# Reshaping a nanobody against the C-terminal domain of DnaA

Our starting design was a nanobody that lay with its CDR3 loop across several helices of the target, with CDR1 and a little framework touching alongside. That target was a protein from Aurantimonas coralicida containing the C-terminal domain of DnaA, the chromosomal replication initiator.

Here is the target: MNGPTIRCIQRETAIAFDVPLDAMTERGATRDLTRARHAAMYLARCLTNKSFPVVARCFGRDHATIMYGVDRVRHFHQRDPDFKRRINAAAEAVAKTVK

And here is the starting nanobody, numbered sequentially along its chain: QVQLVESGGGLVQAGGSLRLACIASGRTSSLDNVAWFRQAPGKEREFVAAIRLSDGSTYYGESVKGRFTISRDNAKNTVYLQMNRLKPEDTAVYFCAASAGRRTVSDDDLRYVFWGQGTQVTVSS

In silico complex, binder last:
Amino acid sequence: MNGPTIRCIQRETAIAFDVPLDAMTERGATRDLTRARHAAMYLARCLTNKSFPVVARCFGRDHATIMYGVDRVRHFHQRDPDFKRRINAAAEAVAKTVK
Amino acid sequence: QVQLVESGGGLVQAGGSLRLACIASGRTSSLDNVAWFRQAPGKEREFVAAIRLSDGSTYYGESVKGRFTISRDNAKNTVYLQMNRLKPEDTAVYFCAASAGRRTVSDDDLRYVFWGQGTQVTVSS
């Protein structure tokens, strides 16, 4: 009886956004890497019960950075049809892995 | 892929009624809860109502309790929001949202991963 891990979320999001998994923890700042990282941060908050500080440790970021990324998804990125399609695909893939 | 589509929005006079529908399609078997949120221009998104799909339990925001009723038709994969005694303050874009992965019902929009595009409700005075 386990919910998804943040590592699983990072992996499935990297796949859905076609970026390397390393993008979740590395300091890369391209638009595509940042979009994918923000999506994974958002899904970590949506699909797990983990606190902002716990999520932050998994991404190698401070929790203010997690809050910013989540807010970007809530207010801006979900209006982009391509982003919405990719984040939904990641969410569905994560849901399939939960036992 | 899970898709949510809202319908039933429109213009209505104060005191009137409107019924919104949220139709779910795709892999809907993993969905646990469906909620309605609303957002007026320049305001934060506000929880309206939620229903747990497993047992039909309903939950309401304080501003709508007693006026709005959430219900479901599982055979049609549809959740309804009946809105009565509408006030100008109810004017907003109404969003249907769904949670998955055995989540508890919540008034926090961050617990809902699937979202519709929204439907406009305008209540004239």
């Amino acid at each position: 009886m386990n919910g998804p891990t943040i590592r699983c979320i990072q992996r499935e999001t990297a796949i859905a956004f076609d970026v390397p998994l390393d993008a979740m923890t590395e300091r890369g700042a391209t638009r595509d890497l940042t979009r994918a990282r923000h999506a994974a941060m958002y899904l970590a908050r949506c699909l797990t019960n983990k606190s902002f500080p716990v999520v932050a440790r998994c991404f190698g970021r401070d929790h203010a950075t997690i809050m910013y990324g989540v807010d970007r998804v809530r207010h801006f990125h979900q209006r982009d049809p391509d982003f919405k399609r990719r984040i939904n695909a990641a969410a569905e893939a994560v849901a399939k892995t939960v036992k | 892929q899970v898709q949510l589509v809202e319908s039933g929005g429109g213009l209505v006079q104060a005191g009137g009624s409107l019924r919104l529908a949220c139709i779910a399609s795709g892999r809907t078997s993993s969905l646990d809860n469906v909620a309605w949120f609303r957002q007026a221009p320049g305001k934060e998104r506000e929880f309206v109502a939620a229903i747990r799909l497993s047992d039909g339990s309903t939950y309401y925001g304080e501003s709508v309790k007693g006026r709005f009723t959430i219900s479901r038709d599982n055979a049609k994969n549809t959740v309804y929001l009946q809105m009565n005694r509408l006030k100008p303050e109810d004017t907003a874009v109404y969003f249907c949202a769904a949670s998955a992965g055995r989540r508890t019902v919540s008034d926090d929009d961050l617990r809902y991963v699937f979202w519709g595009q929204g439907t406009q409700v305008t209540v004239s005075s």

In CDR3, Leu110, Val113 and Phe114 supplied nonpolar packing, Asp109 formed a salt bridge with the target's Arg74, and Arg103 and Arg111 made hydrogen bonds. Every structure and binding effect you will meet was computed and would need confirming by experiment. In each round, a script made substitutions in the best nanobody so far, which I'll call the incumbent.

## Phe114Trp

We began in CDR3 with Phe114, which rested on the target's Asn88, Ala91 and Glu92. When tryptophan was introduced, the predicted complex was weaker. The variant had no reliable pose, but perhaps this helical surface could not accommodate a larger ring.

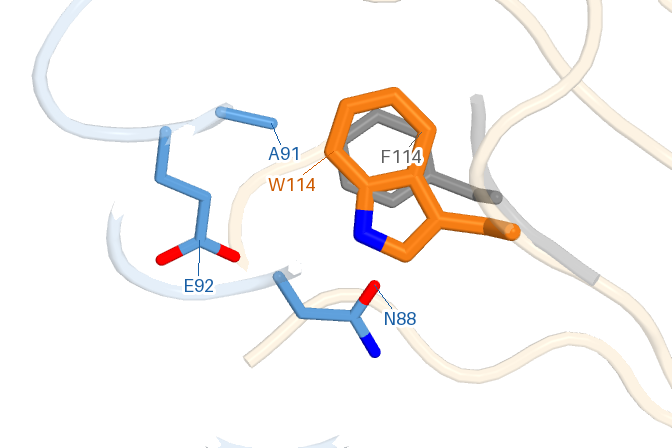
Phe114Trp beside the target's Asn88, Ala91 and Glu92, with the old side chain gray, the new one orange and target residues blue. Dashes in these pictures mark polar contacts in a single prediction; the discussion ignores those that don't recur across predictions.

## Tyr112Leu

Tyr112, also in CDR3, only grazed the target's Tyr42 and Cys46. Swapping in leucine left the nanobody a weaker predicted binder. Its placement became uncertain, and such light contacts hardly explained the loss.

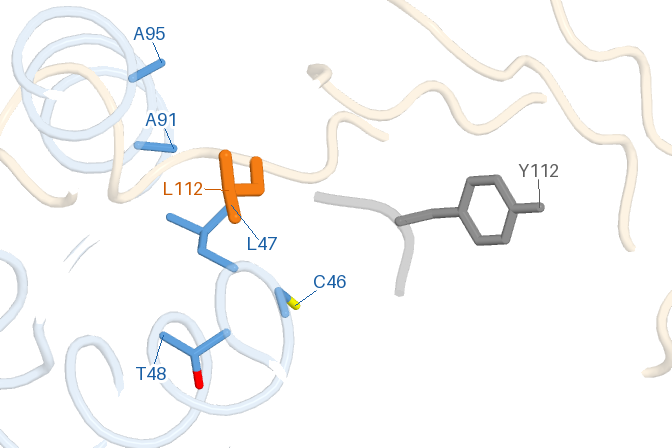
Tyr112Leu laid onto the earlier pose, with the target's Cys46, Leu47, Thr48, Ala91 and Ala95.

## Arg103Asn

Next came Arg103, which hydrogen-bonded from CDR3 to Asn49 in a target loop. With asparagine there, we saw steady predicted binding. The pose was uncertain, but the result suggested that the long, charged side chain was dispensable. The starting design remained the incumbent.

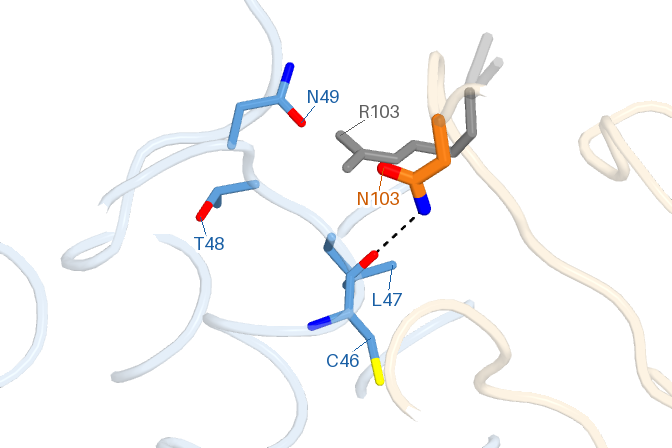
Arg103Asn near the target's Cys46, Leu47, Thr48 and Asn49.

## Arg103Tyr/Phe114Asn

This round replaced both that arginine, the partner of the target's Asn49, and the phenylalanine lying over the target's Ala91. Our calculations indicated that the pair disfavored complex formation. No dependable pose emerged. Losing the nonpolar ring at 114 may have hurt, though we could not separate the substitutions.

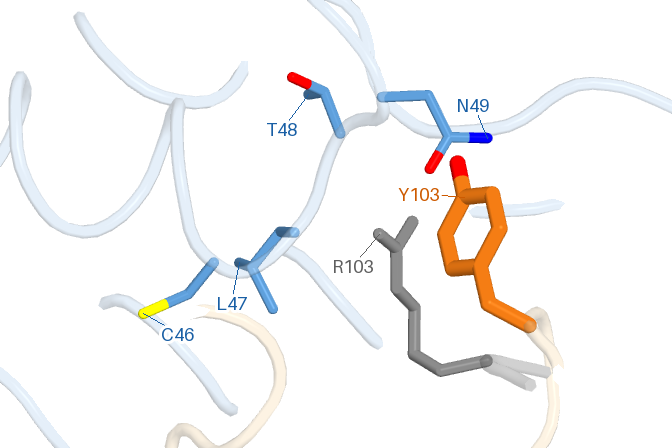
Arg103Tyr laid onto the earlier pose, with the target's Cys46, Leu47, Thr48 and Asn49.

## Leu110Tyr/Phe114Gln

Leu110 sat against the target's Tyr42, Val70 and Arg74, and here it changed along with Phe114 and its packing around the target's Ala91. The variant's modelled grip loosened. We had no trustworthy pose, and either the added bulk at 110 or the polar amide at 114 could have been responsible.

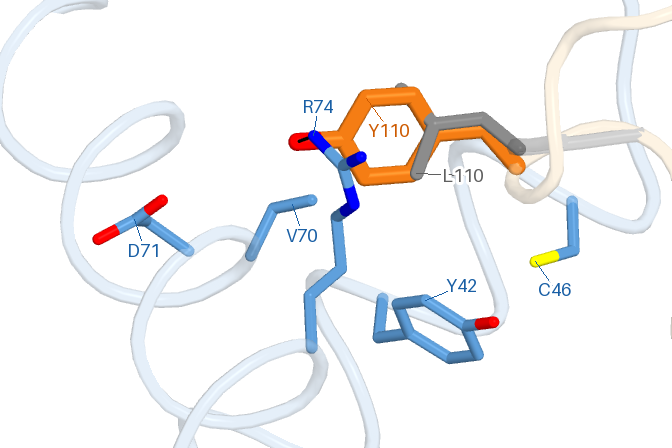
Leu110Tyr among the target's Tyr42, Cys46, Val70, Asp71 and Arg74.

## Tyr112Trp

Now back to Tyr112, with its glancing touch on the target's Tyr42 and Cys46. Tryptophan compromised predicted affinity and left the pose unresolved. Since leucine had also fallen short, I suspect tyrosine helped shape the loop itself.

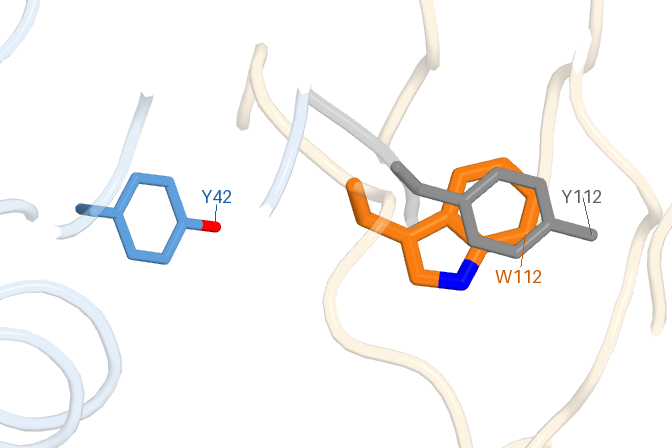
Tyr112Trp beside the target's Tyr42.

## Leu110Val

Here Leu110, packed on the target's Tyr42, Val70 and Arg74, was shortened on its own. With valine, the computed complex was weaker. It could not be placed with confidence, but valine may have given up packing while offering no polar group in return.

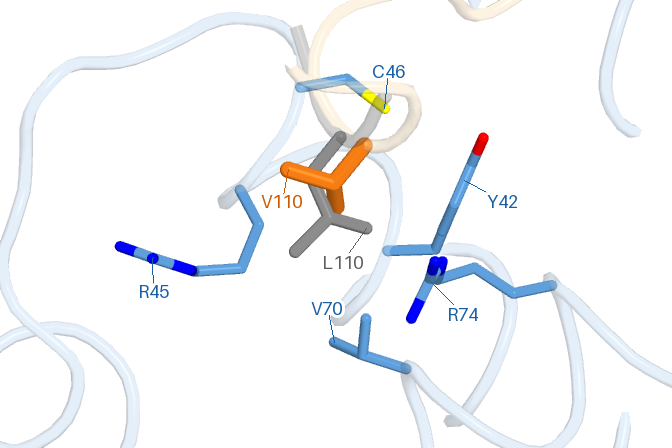
Leu110Val with the target's Tyr42, Arg45, Cys46, Val70 and Arg74.

## Arg27Gly/Tyr112Asn

In CDR1, Arg27 leaned on the target's Lys96 despite their shared positive charge, while Tyr112 brushed the target's Tyr42 and Cys46. Swapping in glycine and asparagine gave a poorer predicted binder, without a settled pose. Any relief of repulsion was apparently outweighed, though we could not say by which substitution.

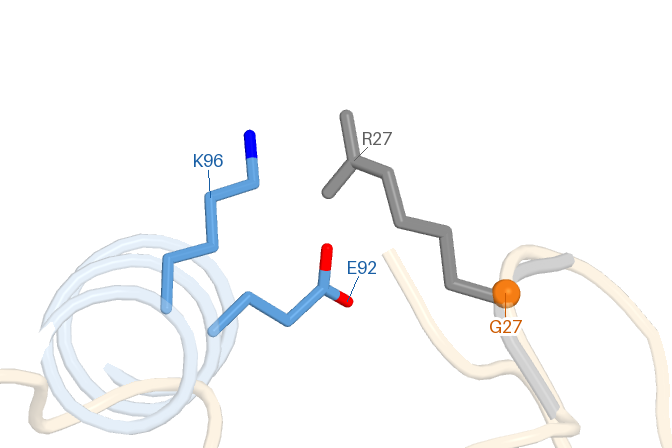
Arg27Gly laid onto the earlier pose, with the target's Glu92 and Lys96.

## Leu110Ile/Val113Leu

These were conservative substitutions, at Leu110, against the target's Tyr42, Val70 and Arg74, and at Val113, against its Leu47 and Ala91. What we saw was looser predicted binding. The pose was doubtful, but both positions stayed nonpolar, so shape may have mattered at one or both.

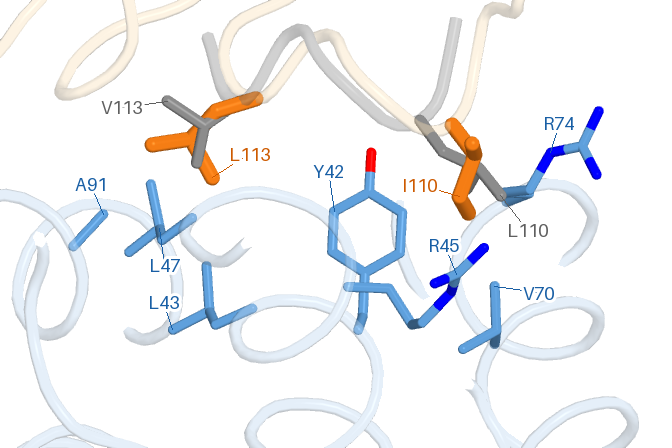
Val113Leu and Leu110Ile with the target's Tyr42, Leu43, Arg45, Leu47, Val70, Arg74 and Ala91.

## Arg103Asn/Leu110Ser

This round revisited Arg103, bonded to the target's Asn49, together with Leu110, on the target's Tyr42, Val70 and Arg74. Our calculations indicated that the pair strongly favored complex formation, and it became the incumbent.

Asn103 made no lasting contact, while Ser110 hydrogen-bonded to the target's Arg45 and still packed on its Arg74. Elsewhere, the nanobody's Asp108 gained a salt bridge with the target's Arg45, the backbone of Asp109 bonded to the target's Tyr42, and framework Glu44 bonded to the target's His75. Val113 lost touch with the target's Leu47.

Because Arg103Asn alone had been neutral, serine was the likelier cause, though it was never tried alone. A small hydroxyl side chain plausibly suited this arginine-flanked site and let neighboring residues settle in.

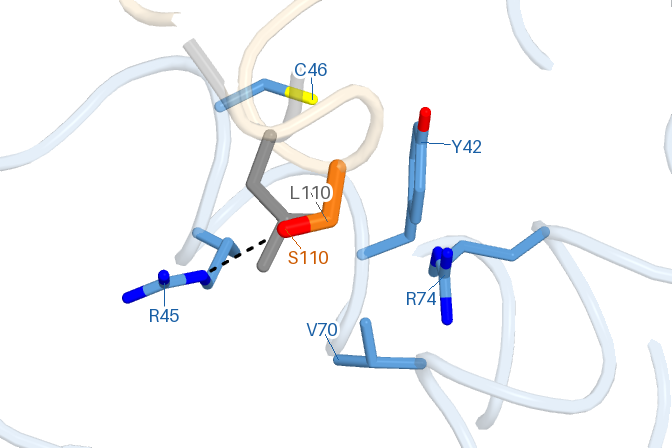
Leu110Ser with the target's Tyr42, Arg45, Cys46, Val70 and Arg74.

## Gly101Leu

Gly101, in CDR3, had no side chain and no consistent contact with the target. With leucine, the modelled grip tightened greatly, and we carried this substitution forward too. Leu101 nestled against the target's Pro4, Leu47, Ala95 and Val98. Notice that all are nonpolar: leucine probably buried a hydrophobic patch that glycine had left uncovered.

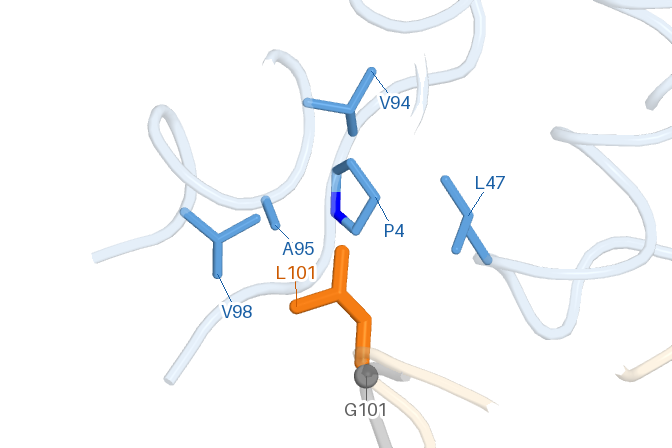
Gly101Leu among the target's Pro4, Leu47, Val94, Ala95 and Val98.

## Arg102Asp

Next door, Arg102 packed on the target's Cys46 and hydrogen-bonded to its Thr48 backbone and to Asn49. Aspartate severely compromised predicted affinity, and no credible pose remained. A short acid has neither arginine's reach nor its hydrogen-bond donors, which likely mattered along this target loop.

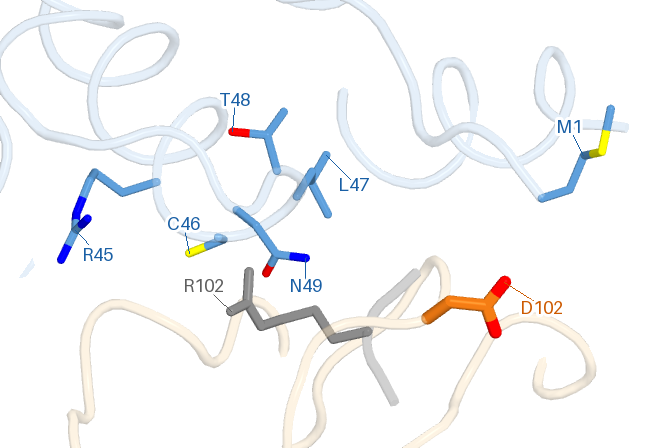
Arg102Asp with the target's Met1, Arg45, Cys46, Leu47, Thr48 and Asn49.

## Leu101Val/Ser110Leu

Here we changed Leu101, on the target's hydrophobic patch, and Ser110, bonded to the target's Arg45. The predicted complex was far weaker.

Val101 kept the target's Leu47, Ala95 and Val98 but missed Pro4. Leu110 regained its original packing, but the bond from 110 to the target's Arg45 disappeared. So did Asp108's salt bridge and Arg111's packing on that same arginine, and Asp109's backbone bond to the target's Tyr42. Both shorter reach and a disrupted polar network may have contributed.

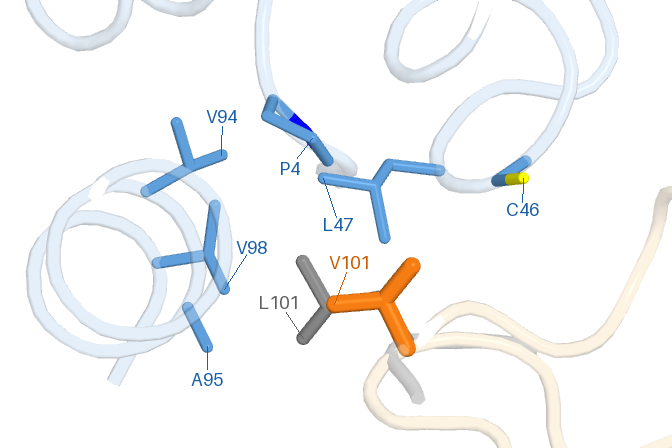
Leu101Val with the target's Pro4, Cys46, Leu47, Val94, Ala95 and Val98.

## Arg102Thr/Arg111Phe

Both of these CDR3 arginines bonded to the target's backbone at Thr48. Arg102 also touched the target's Cys46 and Asn49, while Arg111 packed on the target's Arg45 and bonded to its backbone. Swapping in threonine and phenylalanine left a much weaker predicted binder, with no clear pose. Probably neither could reproduce those bonds, but their individual costs were unknown.

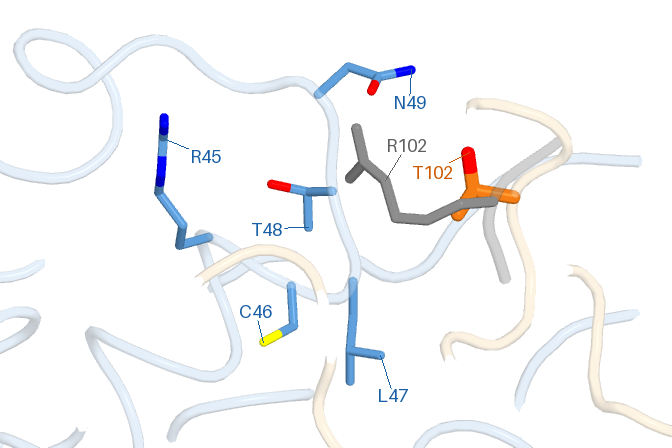
Arg102Thr laid onto the earlier pose, with the target's Arg45, Cys46, Leu47, Thr48 and Asn49.

## Arg111Gln

Arg111 bonded to the target's backbone at Arg45 and Thr48, which put it near a like charge. With neutral glutamine, we saw much looser predicted binding. Gln111 merely skimmed the target's Arg45 and Cys46, although Arg102 picked up a bond to the backbone of that arginine. Arg111's bonds and packing were apparently worth more than the repulsion cost.

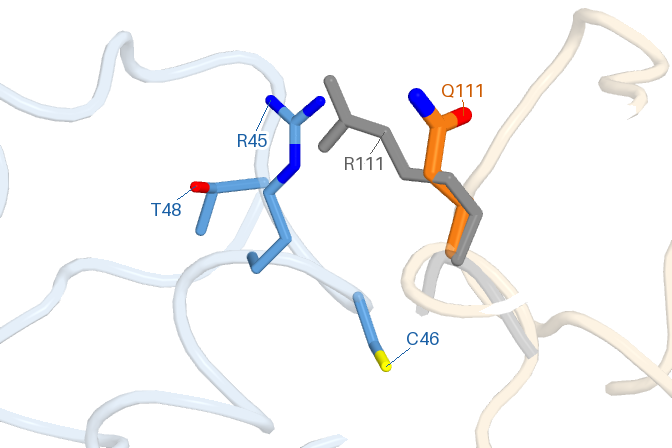
Arg111Gln near the target's Arg45, Cys46 and Thr48.

## Arg102Trp

We returned to Arg102 and its hold on the target's Cys46, Thr48 and Asn49. Our calculations indicated that tryptophan strongly disfavored complex formation.

Yet Trp102 made plenty of contact. It packed on the target's Gly3, Pro4, Leu47, Ala95 and Val98, bonded to the Leu47 backbone, and reached Asn49 through its own backbone. Asn103, Arg111 and Val113 gained contacts too. But Leu101 lost the target's Pro4, Leu47 and Ala95, so the ring seemed to displace a well-fitted neighbor while giving up arginine's bonds.

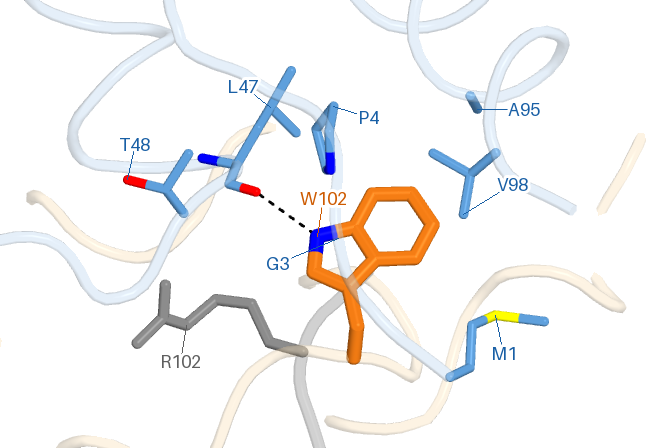
Arg102Trp with the target's Met1, Gly3, Pro4, Leu47, Thr48, Ala95 and Val98.

## Arg102Ser

The same arginine, spanning the target's Cys46, Thr48 and Asn49, now became serine. The modelled grip loosened, though less drastically than with aspartate or tryptophan. Ser102 scarcely reached the target's Cys46, while framework Trp115 gained packing on the target's Gln78. Serine presumably forfeited arginine's bonds without adding a negative charge or a competing ring.

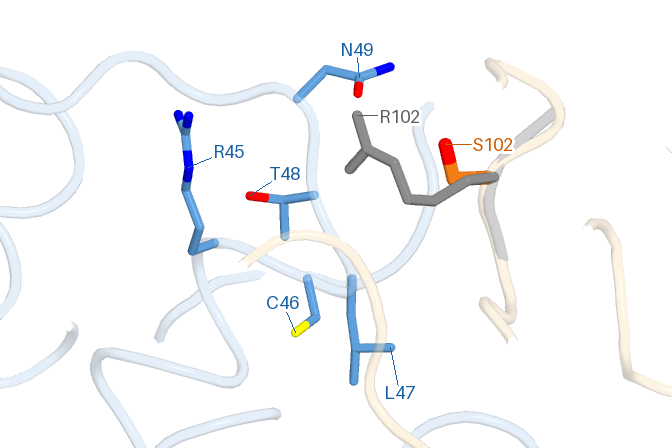
Arg102Ser near the target's Arg45, Cys46, Leu47, Thr48 and Asn49.

## Arg27Lys/Arg111Glu

Arg27 rested on the target's Lys96, and Arg111 bonded to the target's backbone at Arg45 and Thr48. Lysine and glutamate together sharply compromised predicted affinity, leaving no convincing pose. Glutamate might seem a natural partner for the target's Arg45, but it cannot donate hydrogen bonds to backbone carbonyls. That reading fitted the glutamine result, though Arg27Lys may have contributed.

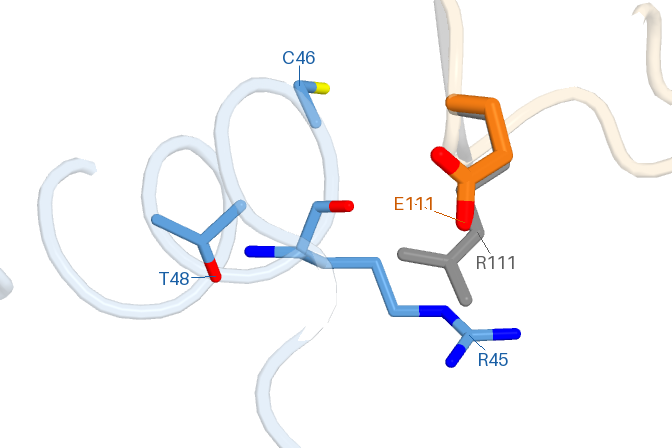
Arg111Glu laid onto the earlier pose, with the target's Arg45, Cys46 and Thr48.

## Gly101Leu/Arg103Asn/Leu110Ser

This was our best design overall, predicted to bind far better than the start, with a confidently modelled interface.

Here is its sequence: QVQLVESGGGLVQAGGSLRLACIASGRTSSLDNVAWFRQAPGKEREFVAAIRLSDGSTYYGESVKGRFTISRDNAKNTVYLQMNRLKPEDTAVYFCAASALRNTVSDDDSRYVFWGQGTQVTVSS

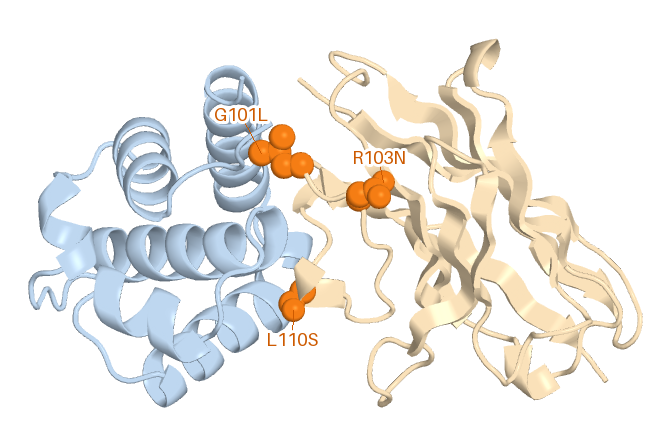
The whole final complex, with the target pale blue, the nanobody pale orange and side chains that differ from the start as orange spheres.

So what did this target want from a binder? The predictions favored a nonpolar side chain at 101 long enough to cover the target's Pro4, Leu47, Ala95 and Val98, as leucine did. They favored arginines at 102 and 111, bonding along the target's stretch from Arg45 to Asn49. Facing the target's Arg45 and Arg74, they favored a small, polar serine at 110, in the company of Asp108 and Asp109. Position 103 needed no steady contact.

The predictions also favored keeping Tyr112, along with Val113 and Phe114 packed around the target's Ala91. The backbones of framework Val2 and Trp115 added bonds to the target's Glu92 and Lys84, and Arg27 rested on its Lys96.

They argued against nonpolar side chains at 110, a larger ring at 114, and anything at 102 that was short, acidic or bulky enough to compete with Leu101. And they argued against removing Arg111 merely because a like charge lay nearby.